A glycine, with no side chain to fill the space above it, leaves a shallow hollow in a helix of the Knr4/Smi1-like domain-containing protein from Glycomyces. This helix and a nearby loop form the site addressed by a 94-residue minibinder. All structures here are models, and the effects on binding are estimates that no experiment has tested.

Target sequence: MSTNESWPALLGVAIGTNARLLELEPEIHWSTLPRVKNSEESLRAYESEFLETLPPGYREFLLFADGWEAFYFGMGIFGIPELRGGGNWNPAQELLRTYDDEEVLESIGIDIGDVMPIAAGQRLNLVVVYRTGTKDAGTVVWINSGEEFGRFSDFKACFEFMVTLKQRHLAQVDPDLQN

Starting binder: MSKEIKEKFKELMDEIVESDNTHEENVDKVADFFKENIPGVEVVFKGGILFVYYGDIVLFIPLFRLSKKQLKMYKDWFIENFNSFIDDIEKELQ

Co-folded model of the target and the binder:
Amino acid sequence: MSTNESWPALLGVAIGTNARLLELEPEIHWSTLPRVKNSEESLRAYESEFLETLPPGYREFLLFADGWEAFYFGMGIFGIPELRGGGNWNPAQELLRTYDDEEVLESIGIDIGDVMPIAAGQRLNLVVVYRTGTKDAGTVVWINSGEEFGRFSDFKACFEFMVTLKQRHLAQVDPDLQN
Amino acid sequence: MSKEIKEKFKELMDEIVESDNTHEENVDKVADFFKENIPGVEVVFKGGILFVYYGDIVLFIPLFRLSKKQLKMYKDWFIENFNSFIDDIEKELQ
Repeated sequence: MSTNESWPALLGVAIGTNARLLELEPEIHWSTLPRVKNSEESLRAYESEFLETLPPGYREFLLFADGWEAFYFGMGIFGIPELRGGGNWNPAQELLRTYDDEEVLESIGIDIGDVMPIAAGQRLNLVVVYRTGTKDAGTVVWINSGEEFGRFSDFKACFEFMVTLKQRHLAQVDPDLQN
Repeated sequence: MSKEIKEKFKELMDEIVESDNTHEENVDKVADFFKENIPGVEVVFKGGILFVYYGDIVLFIPLFRLSKKQLKMYKDWFIENFNSFIDDIEKELQ
């Protein structure tokens, strides 16, 4: 995907893809809708309370969707509720610490203090973004089962990749798309 | 005033969910709602998604070919998303 799609367009494609996947594979939890977006005021309140500016690419996503539970094979994208400690936040922090303790982060060049989790869930998935004020601010790294699965210039690039993977899976299971 | 438009949109969604309208009729009804009730919007239907622009404020409504079951599941989300869009417009007009 070399084209830079708008957030509404990307989110719409993801919703339609998950709606079809849920129809085809009802036993897999495909959440077909993200949470409704944040206002600018809501994001500024969070940033003021936590004394931290959200990374621009991920922050932009939150103005269109306040996270998305069970987005991809049990991995959820965090919104403000998770960043405040809800849902998979604590499991994500535990996994991040485990990766640090086992030198996984060192092996892929990540200092644990420079990143924050923004997606996590089942199957040992962890997506982190470099915090505002760091050298690599806004860079996103997807870690799966102790290995770097992908590295992206910003969260939108990561999200586009997740949609591509989702559409590849759809092509494998949708009879109308086979052949 | 904003309470009235939010109620009108809720009524539209309730009607659509219970109707025997075709997909195309439902898309037209939703698009017409915005054109008739919110001055200054631009409405674009592309790729199965209705995009509604009020300047920099954007609402998107996925209206690809949804089953009646999916419309019922999505109705509350459409309403909540619309209400958030109206709230943002009101803040802009402050």

The binder's strands and an adjoining loop cover the target helix from Pro8 to Ala19, including that glycine, Gly12. Its third helix follows the target from Thr32 to Glu41. Every change is made in the binder and judged against the working design, the best so far.

The first design is Ile49→Leu + Phe64→Ile + Asp88→Ser + Lys91→Arg. On the target, Ile49 covers Gly12, the binder's Phe64 spans Ile15, Gly16 and Ala19, and Asp88 and Lys91 form salt bridges with Lys37 and Glu41. The predicted effect is strongly negative, and no reliable complex emerges. Reshaping hydrophobic contacts while removing an acidic partner may be too much, but the causes cannot be separated.

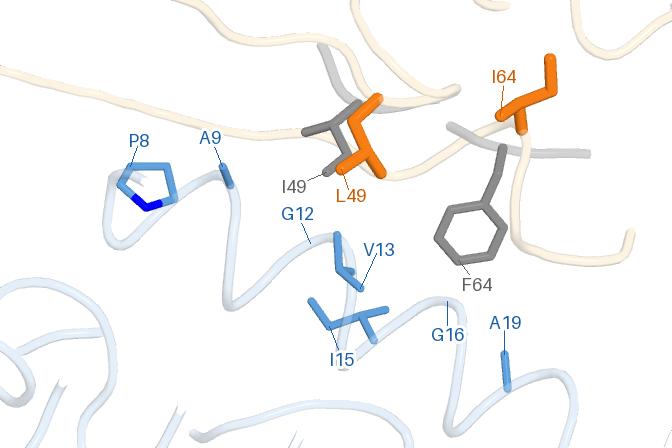
Ile49→Leu and Phe64→Ile near the target's Gly12, Ile15 and Ala19, with old side chains gray, new ones orange and target residues blue. Only one of the repeated predictions is pictured each time, with dashes for its possible hydrogen bonds; the discussion ignores those that don't recur across predictions.

Next comes Pro62→Phe + Tyr74→Arg. The loop proline touches the target's Ile15, while the helical tyrosine lies against its Thr32 and Leu33, hydrogen-bonding to the threonine. This pair is predicted to weaken binding severely. The binder's placement becomes uncertain, perhaps because the loop loses rigidity or a flexible cation replaces an aromatic surface.

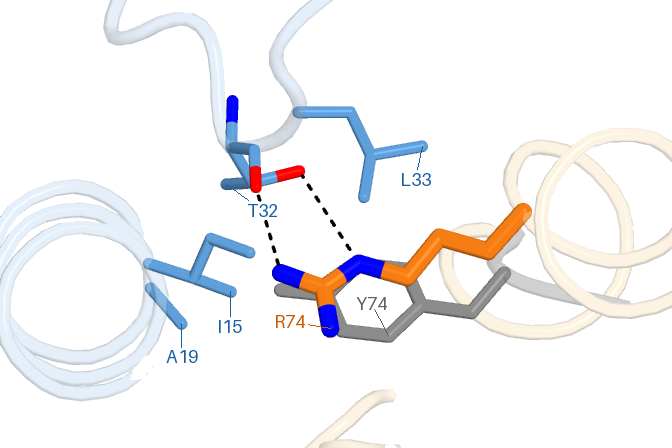
Tyr74→Arg beside the target's Thr32 and Leu33.

Trp77→Val alters a third-helix residue that rests on the target's Leu33 and Pro34 and hydrogen-bonds to the Pro34 backbone. It is predicted to be highly deleterious, leaving no dependable bound model. Valine has neither the broad indole ring nor its NH donor, so this single change probably removes an anchor.

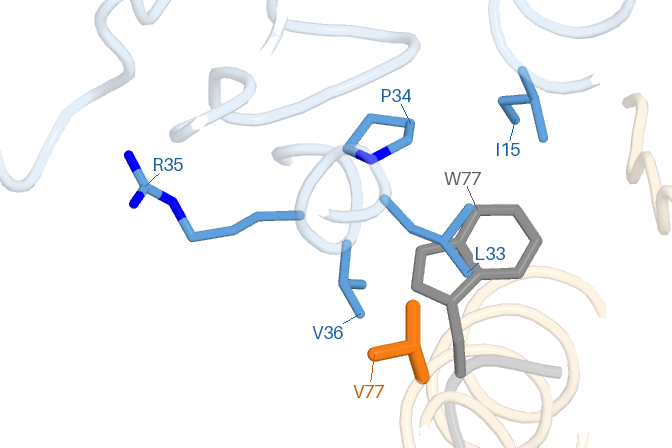
Trp77→Val beside the target's Leu33, Pro34 and Val36.

Phe34→Ala + Ile89→Val trims residues in the second and third helices that make no steady target contact. The design outperforms in silico and becomes the working design. Both positions remain off the interface. Elsewhere, the binder's Arg65 reaches the target's Gly16 as its Phe64 leaves it, and Trp77 loses its packing against the target's Pro34. These shifts do not clearly explain the gain.

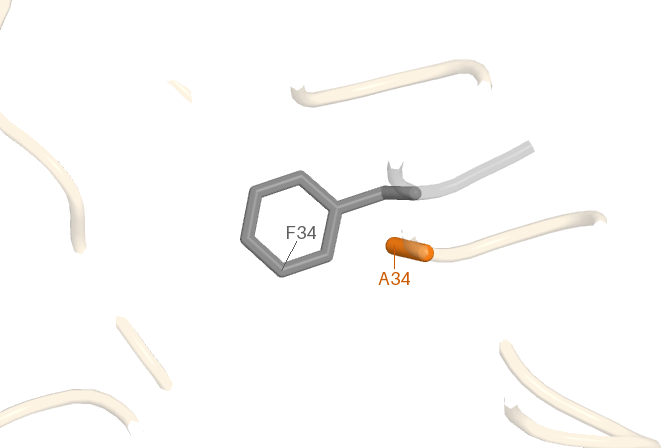
Phe34→Ala, with no target residue close enough to draw.

Tyr54→Phe removes a hydroxyl from a second-strand residue that also lacks steady target contact. It is predicted to be beneficial and is kept. Phe54 stays clear of the target, while Ile49 gains the target's Ala9 and Tyr74 loosens against its Thr32. Any benefit is presumably indirect.

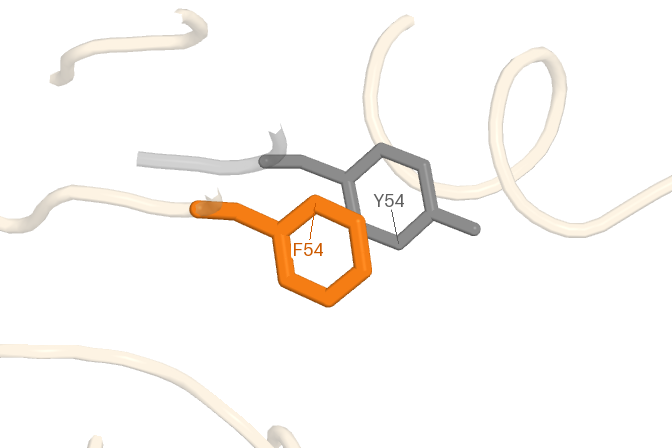
Tyr54→Phe, with no target residue near enough to show.

Gly47→Tyr adds a ring at a loop position with no lasting hold on the target. The change is predicted to be neutral and is not adopted. Tyr47 does hydrogen-bond to the target's Glu5 and touch its Ala9, a reminder that extra contacts need not improve a design.

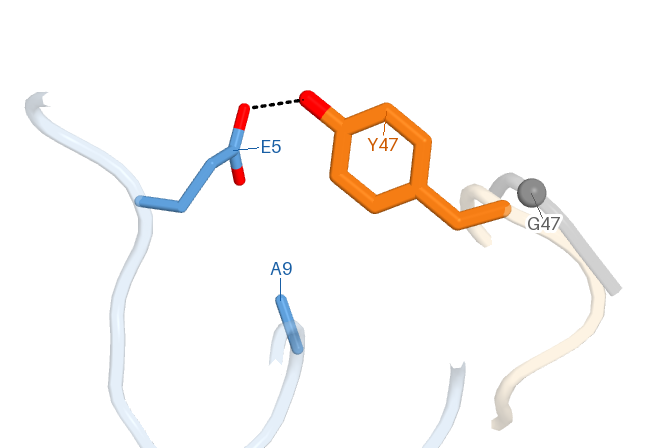
Gly47→Tyr near the target's Glu5 and Ala9.

In Ser67→Gln + Glu80→Thr, the loop serine being replaced hydrogen-bonds to the target's Glu23, and the helical glutamate leans on its Val36. The combination is predicted to diminish binding sharply. Thr80 still meets Val36, but Gln67 only grazes the target's Arg20 and Glu23. The lost hydrogen bond may matter, as may threonine's poorer fit in a helix.

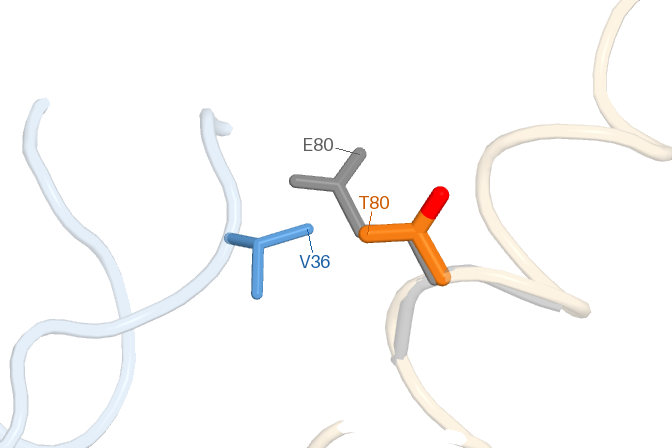
Glu80→Thr beside the target's Val36.

Ile49→Tyr + Asn81→Val changes the strand residue over the target's Ala9 and Gly12, along with a third-helix residue that just brushes its Val36. The design underperforms badly in silico, with no trustworthy docking arrangement. Tyrosine may fit the shallow hollow poorly, though valine could also unsettle the binder's helix.

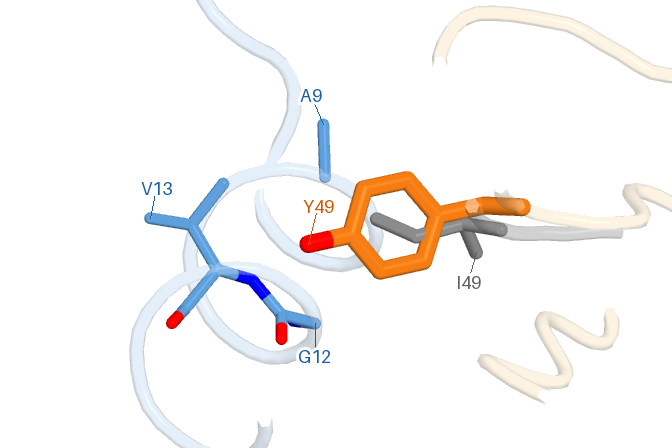
Ile49→Tyr near the target's Ala9, Gly12 and Val13.

Ile49→Phe + Phe60→Tyr + Pro62→Ile + Asn81→Leu revisits those positions and their surroundings. Phe60 covers the target's Pro8, Leu11 and Gly12, and Pro62 meets its Ile15. A large negative effect is predicted. Phe49 retains the old contacts, Ile62 adds Gly12 and Leu81 settles against Val36, but Tyr60 loses Gly12. The binder's Phe51, Val58 and Arg65 also lose the target's Ala9, Pro8 and Val13, respectively, suggesting that the added bulk disturbs how the sheet sits.

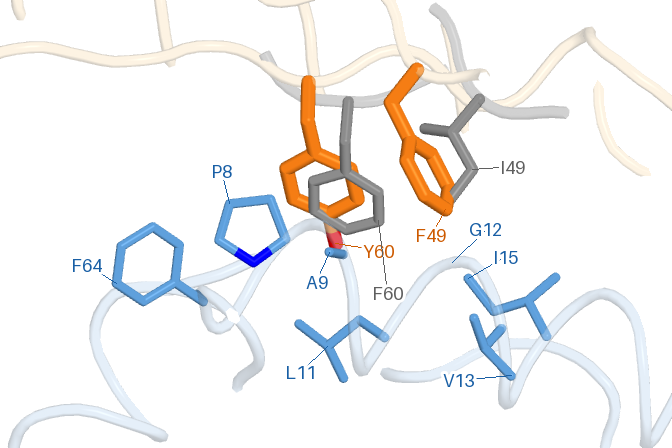
Phe60→Tyr and Ile49→Phe over the target's Pro8, Ala9, Leu11 and Gly12.

Asp14→Glu + Asn81→Phe pairs a first-helix position away from the interface with the asparagine skimming the target's Val36. This is predicted to boost binding, and both changes are carried forward. Phe81 lies against Val36, Trp77 now engages the target's Pro34 and Val36, and Pro62 reaches its Gly12, though Arg65 leaves its Gly16. The new ring plausibly extends the hydrophobic patch around the tryptophan, but its effect is not isolated from that of Glu14.

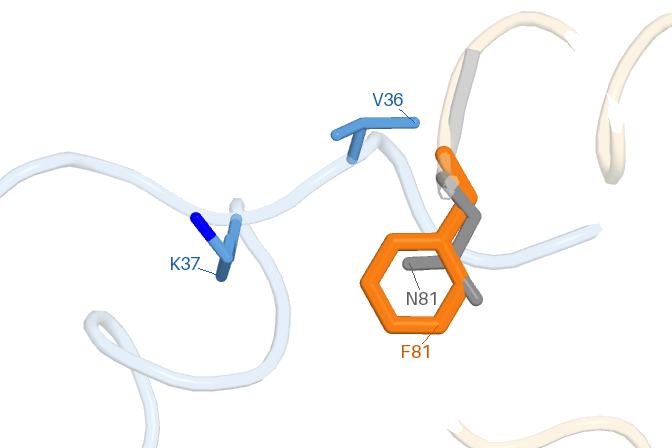
Asn81→Phe beside the target's Val36 and Lys37.

The next design is Val41→Ala + Val58→Ala + Met73→Ala + Lys91→Ile. Val41 and Met73 have no steady target contact, Val58 on the third strand touches the target's Pro8 and Phe64, and Lys91 pairs with its Glu41. The predicted effect is positive, so this becomes the working design. Ala58 keeps only Pro8, and Ile91 makes no stable contact. The contacts do not account for the gain, but they show that this salt bridge is dispensable here.

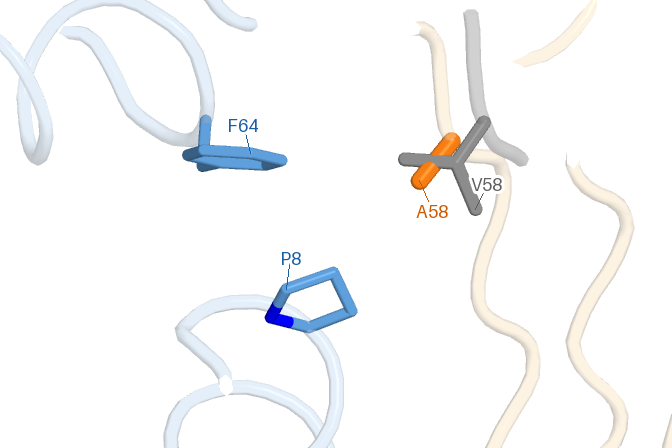
Val58→Ala near the target's Pro8 and Phe64.

Tyr74→Ile + Ser84→Leu replaces a ring now spanning the target's Ala19, Thr32 and Leu33, and a serine hydrogen-bonded to its Lys37. Binding is predicted to weaken greatly, and the model finds no convincing placement. Isoleucine probably cannot cover the same surface, and leucine offers the lysine no polar partner; either could be responsible.

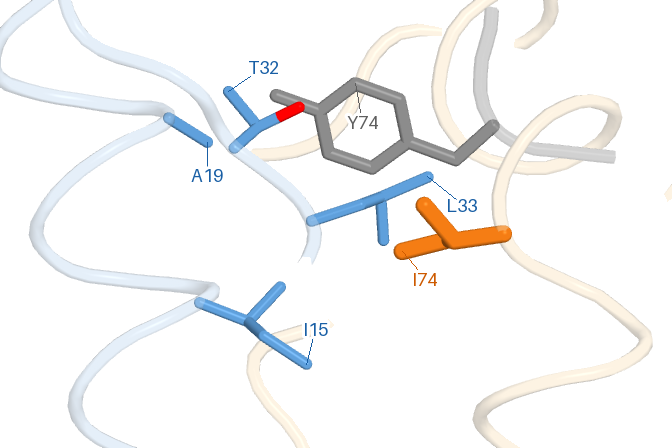
Tyr74→Ile among the target's Ala19, Thr32 and Leu33.

Ile49→Val + Gln70→Lys shortens the residue over the target's Ala9 and Gly12 and replaces a helical glutamine that touches its Ala19 and hydrogen-bonds to that residue's backbone. The pair is predicted to be strongly deleterious. Val49 no longer reaches Ala9, and Lys70 contacts Ala19 and Glu23 without the backbone bond. Ser67 bonds to the target's Glu23 again, which apparently does not offset these losses.

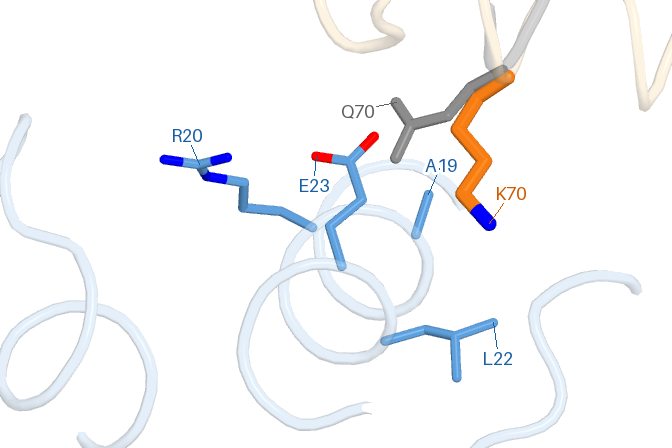
Gln70→Lys near the target's Ala19 and Glu23.

Tyr53→Arg changes a second-strand residue in only glancing contact with the target's Ser6 and Pro8. It underperforms in silico. Arg53 is just as marginal, but the binder's Ala58 loses Pro8, so the tyrosine may help support this edge of the interface.

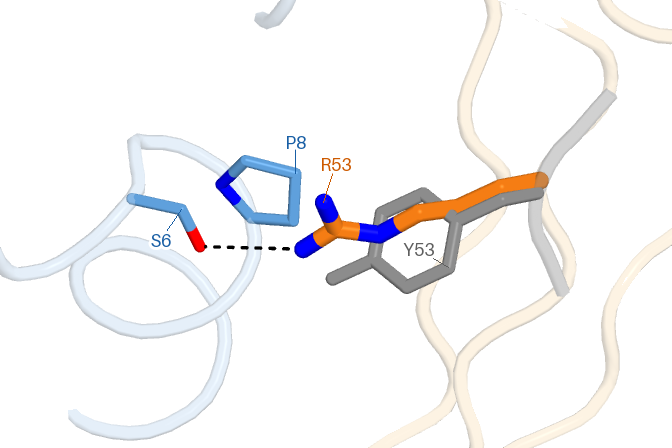
Tyr53→Arg near the target's Ser6 and Pro8.

Phe51→Pro + Pro62→Glu replaces a strand residue covering the target's Pro8 and Ala9 and the loop residue against its Gly12 and Ile15. This is predicted to diminish binding drastically, and no credible complex forms. Proline tends to disrupt strands, and glutamate would bring charge to a nonpolar surface, so both are suspect.

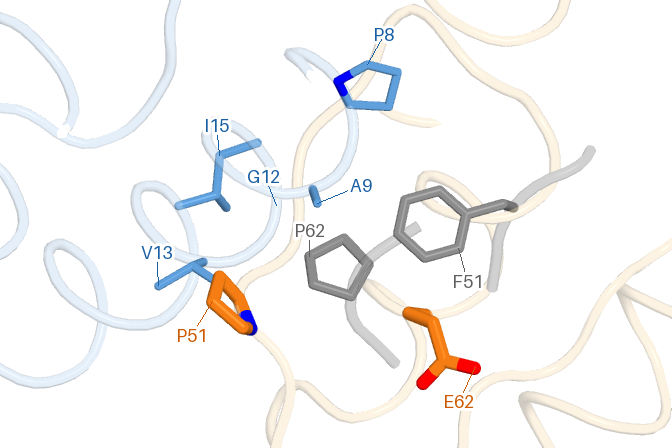
Phe51→Pro and Pro62→Glu laid onto the working design's pose, near the target's Pro8, Ala9, Gly12 and Ile15.

The best design overall carries Asp14→Glu + Phe34→Ala + Val41→Ala + Tyr54→Phe + Val58→Ala + Met73→Ala + Asn81→Phe + Ile89→Val + Lys91→Ile. It far outperforms the starting binder in silico, with a confidently modeled interface.

Final binder: MSKEIKEKFKELMEEIVESDNTHEENVDKVADFAKENIPGAEVVFKGGILFVYFGDIALFIPLFRLSKKQLKAYKDWFIEFFNSFIDDVEIELQ

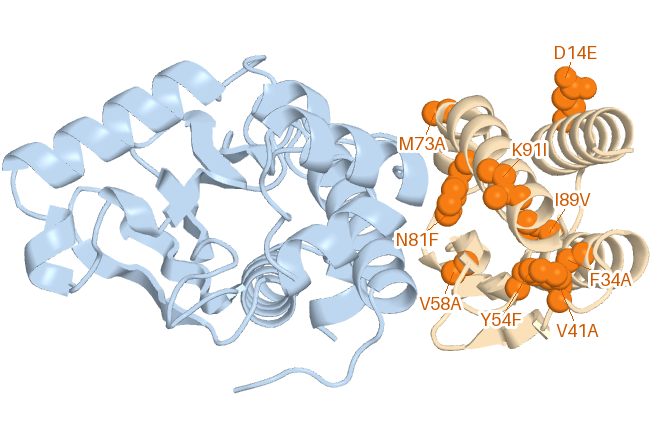
The final complex, with the target pale blue, the binder pale orange and side chains that differ from the start as orange spheres.

Over the target helix from Pro8 to Ile15, the predictions favor a closely fitted nonpolar surface: the binder's Ile49, Phe51, Phe60 and Pro62, with a small alanine sufficient at 58 and tyrosine preferred to arginine at 53. Along the target's loop they favor aromatics: Tyr74 at Thr32 and Leu33, Trp77 around Pro34 with its backbone hydrogen bond, and Phe81 at Val36. The favored polar partners are Gln70 for the target's Ala19 backbone, and Ser84 and Asp88 for its Lys37.

The predictions argue against shrinking Trp77, for which the evidence is most direct. They also disfavor replacing Ile49, Pro62 or Tyr74 and removing those polar partners, although these changes appear only in combinations. Extra contact near the target's Glu5 and a salt bridge to its Glu41 look optional, while changes away from the interface can improve predicted binding when the central contacts are preserved.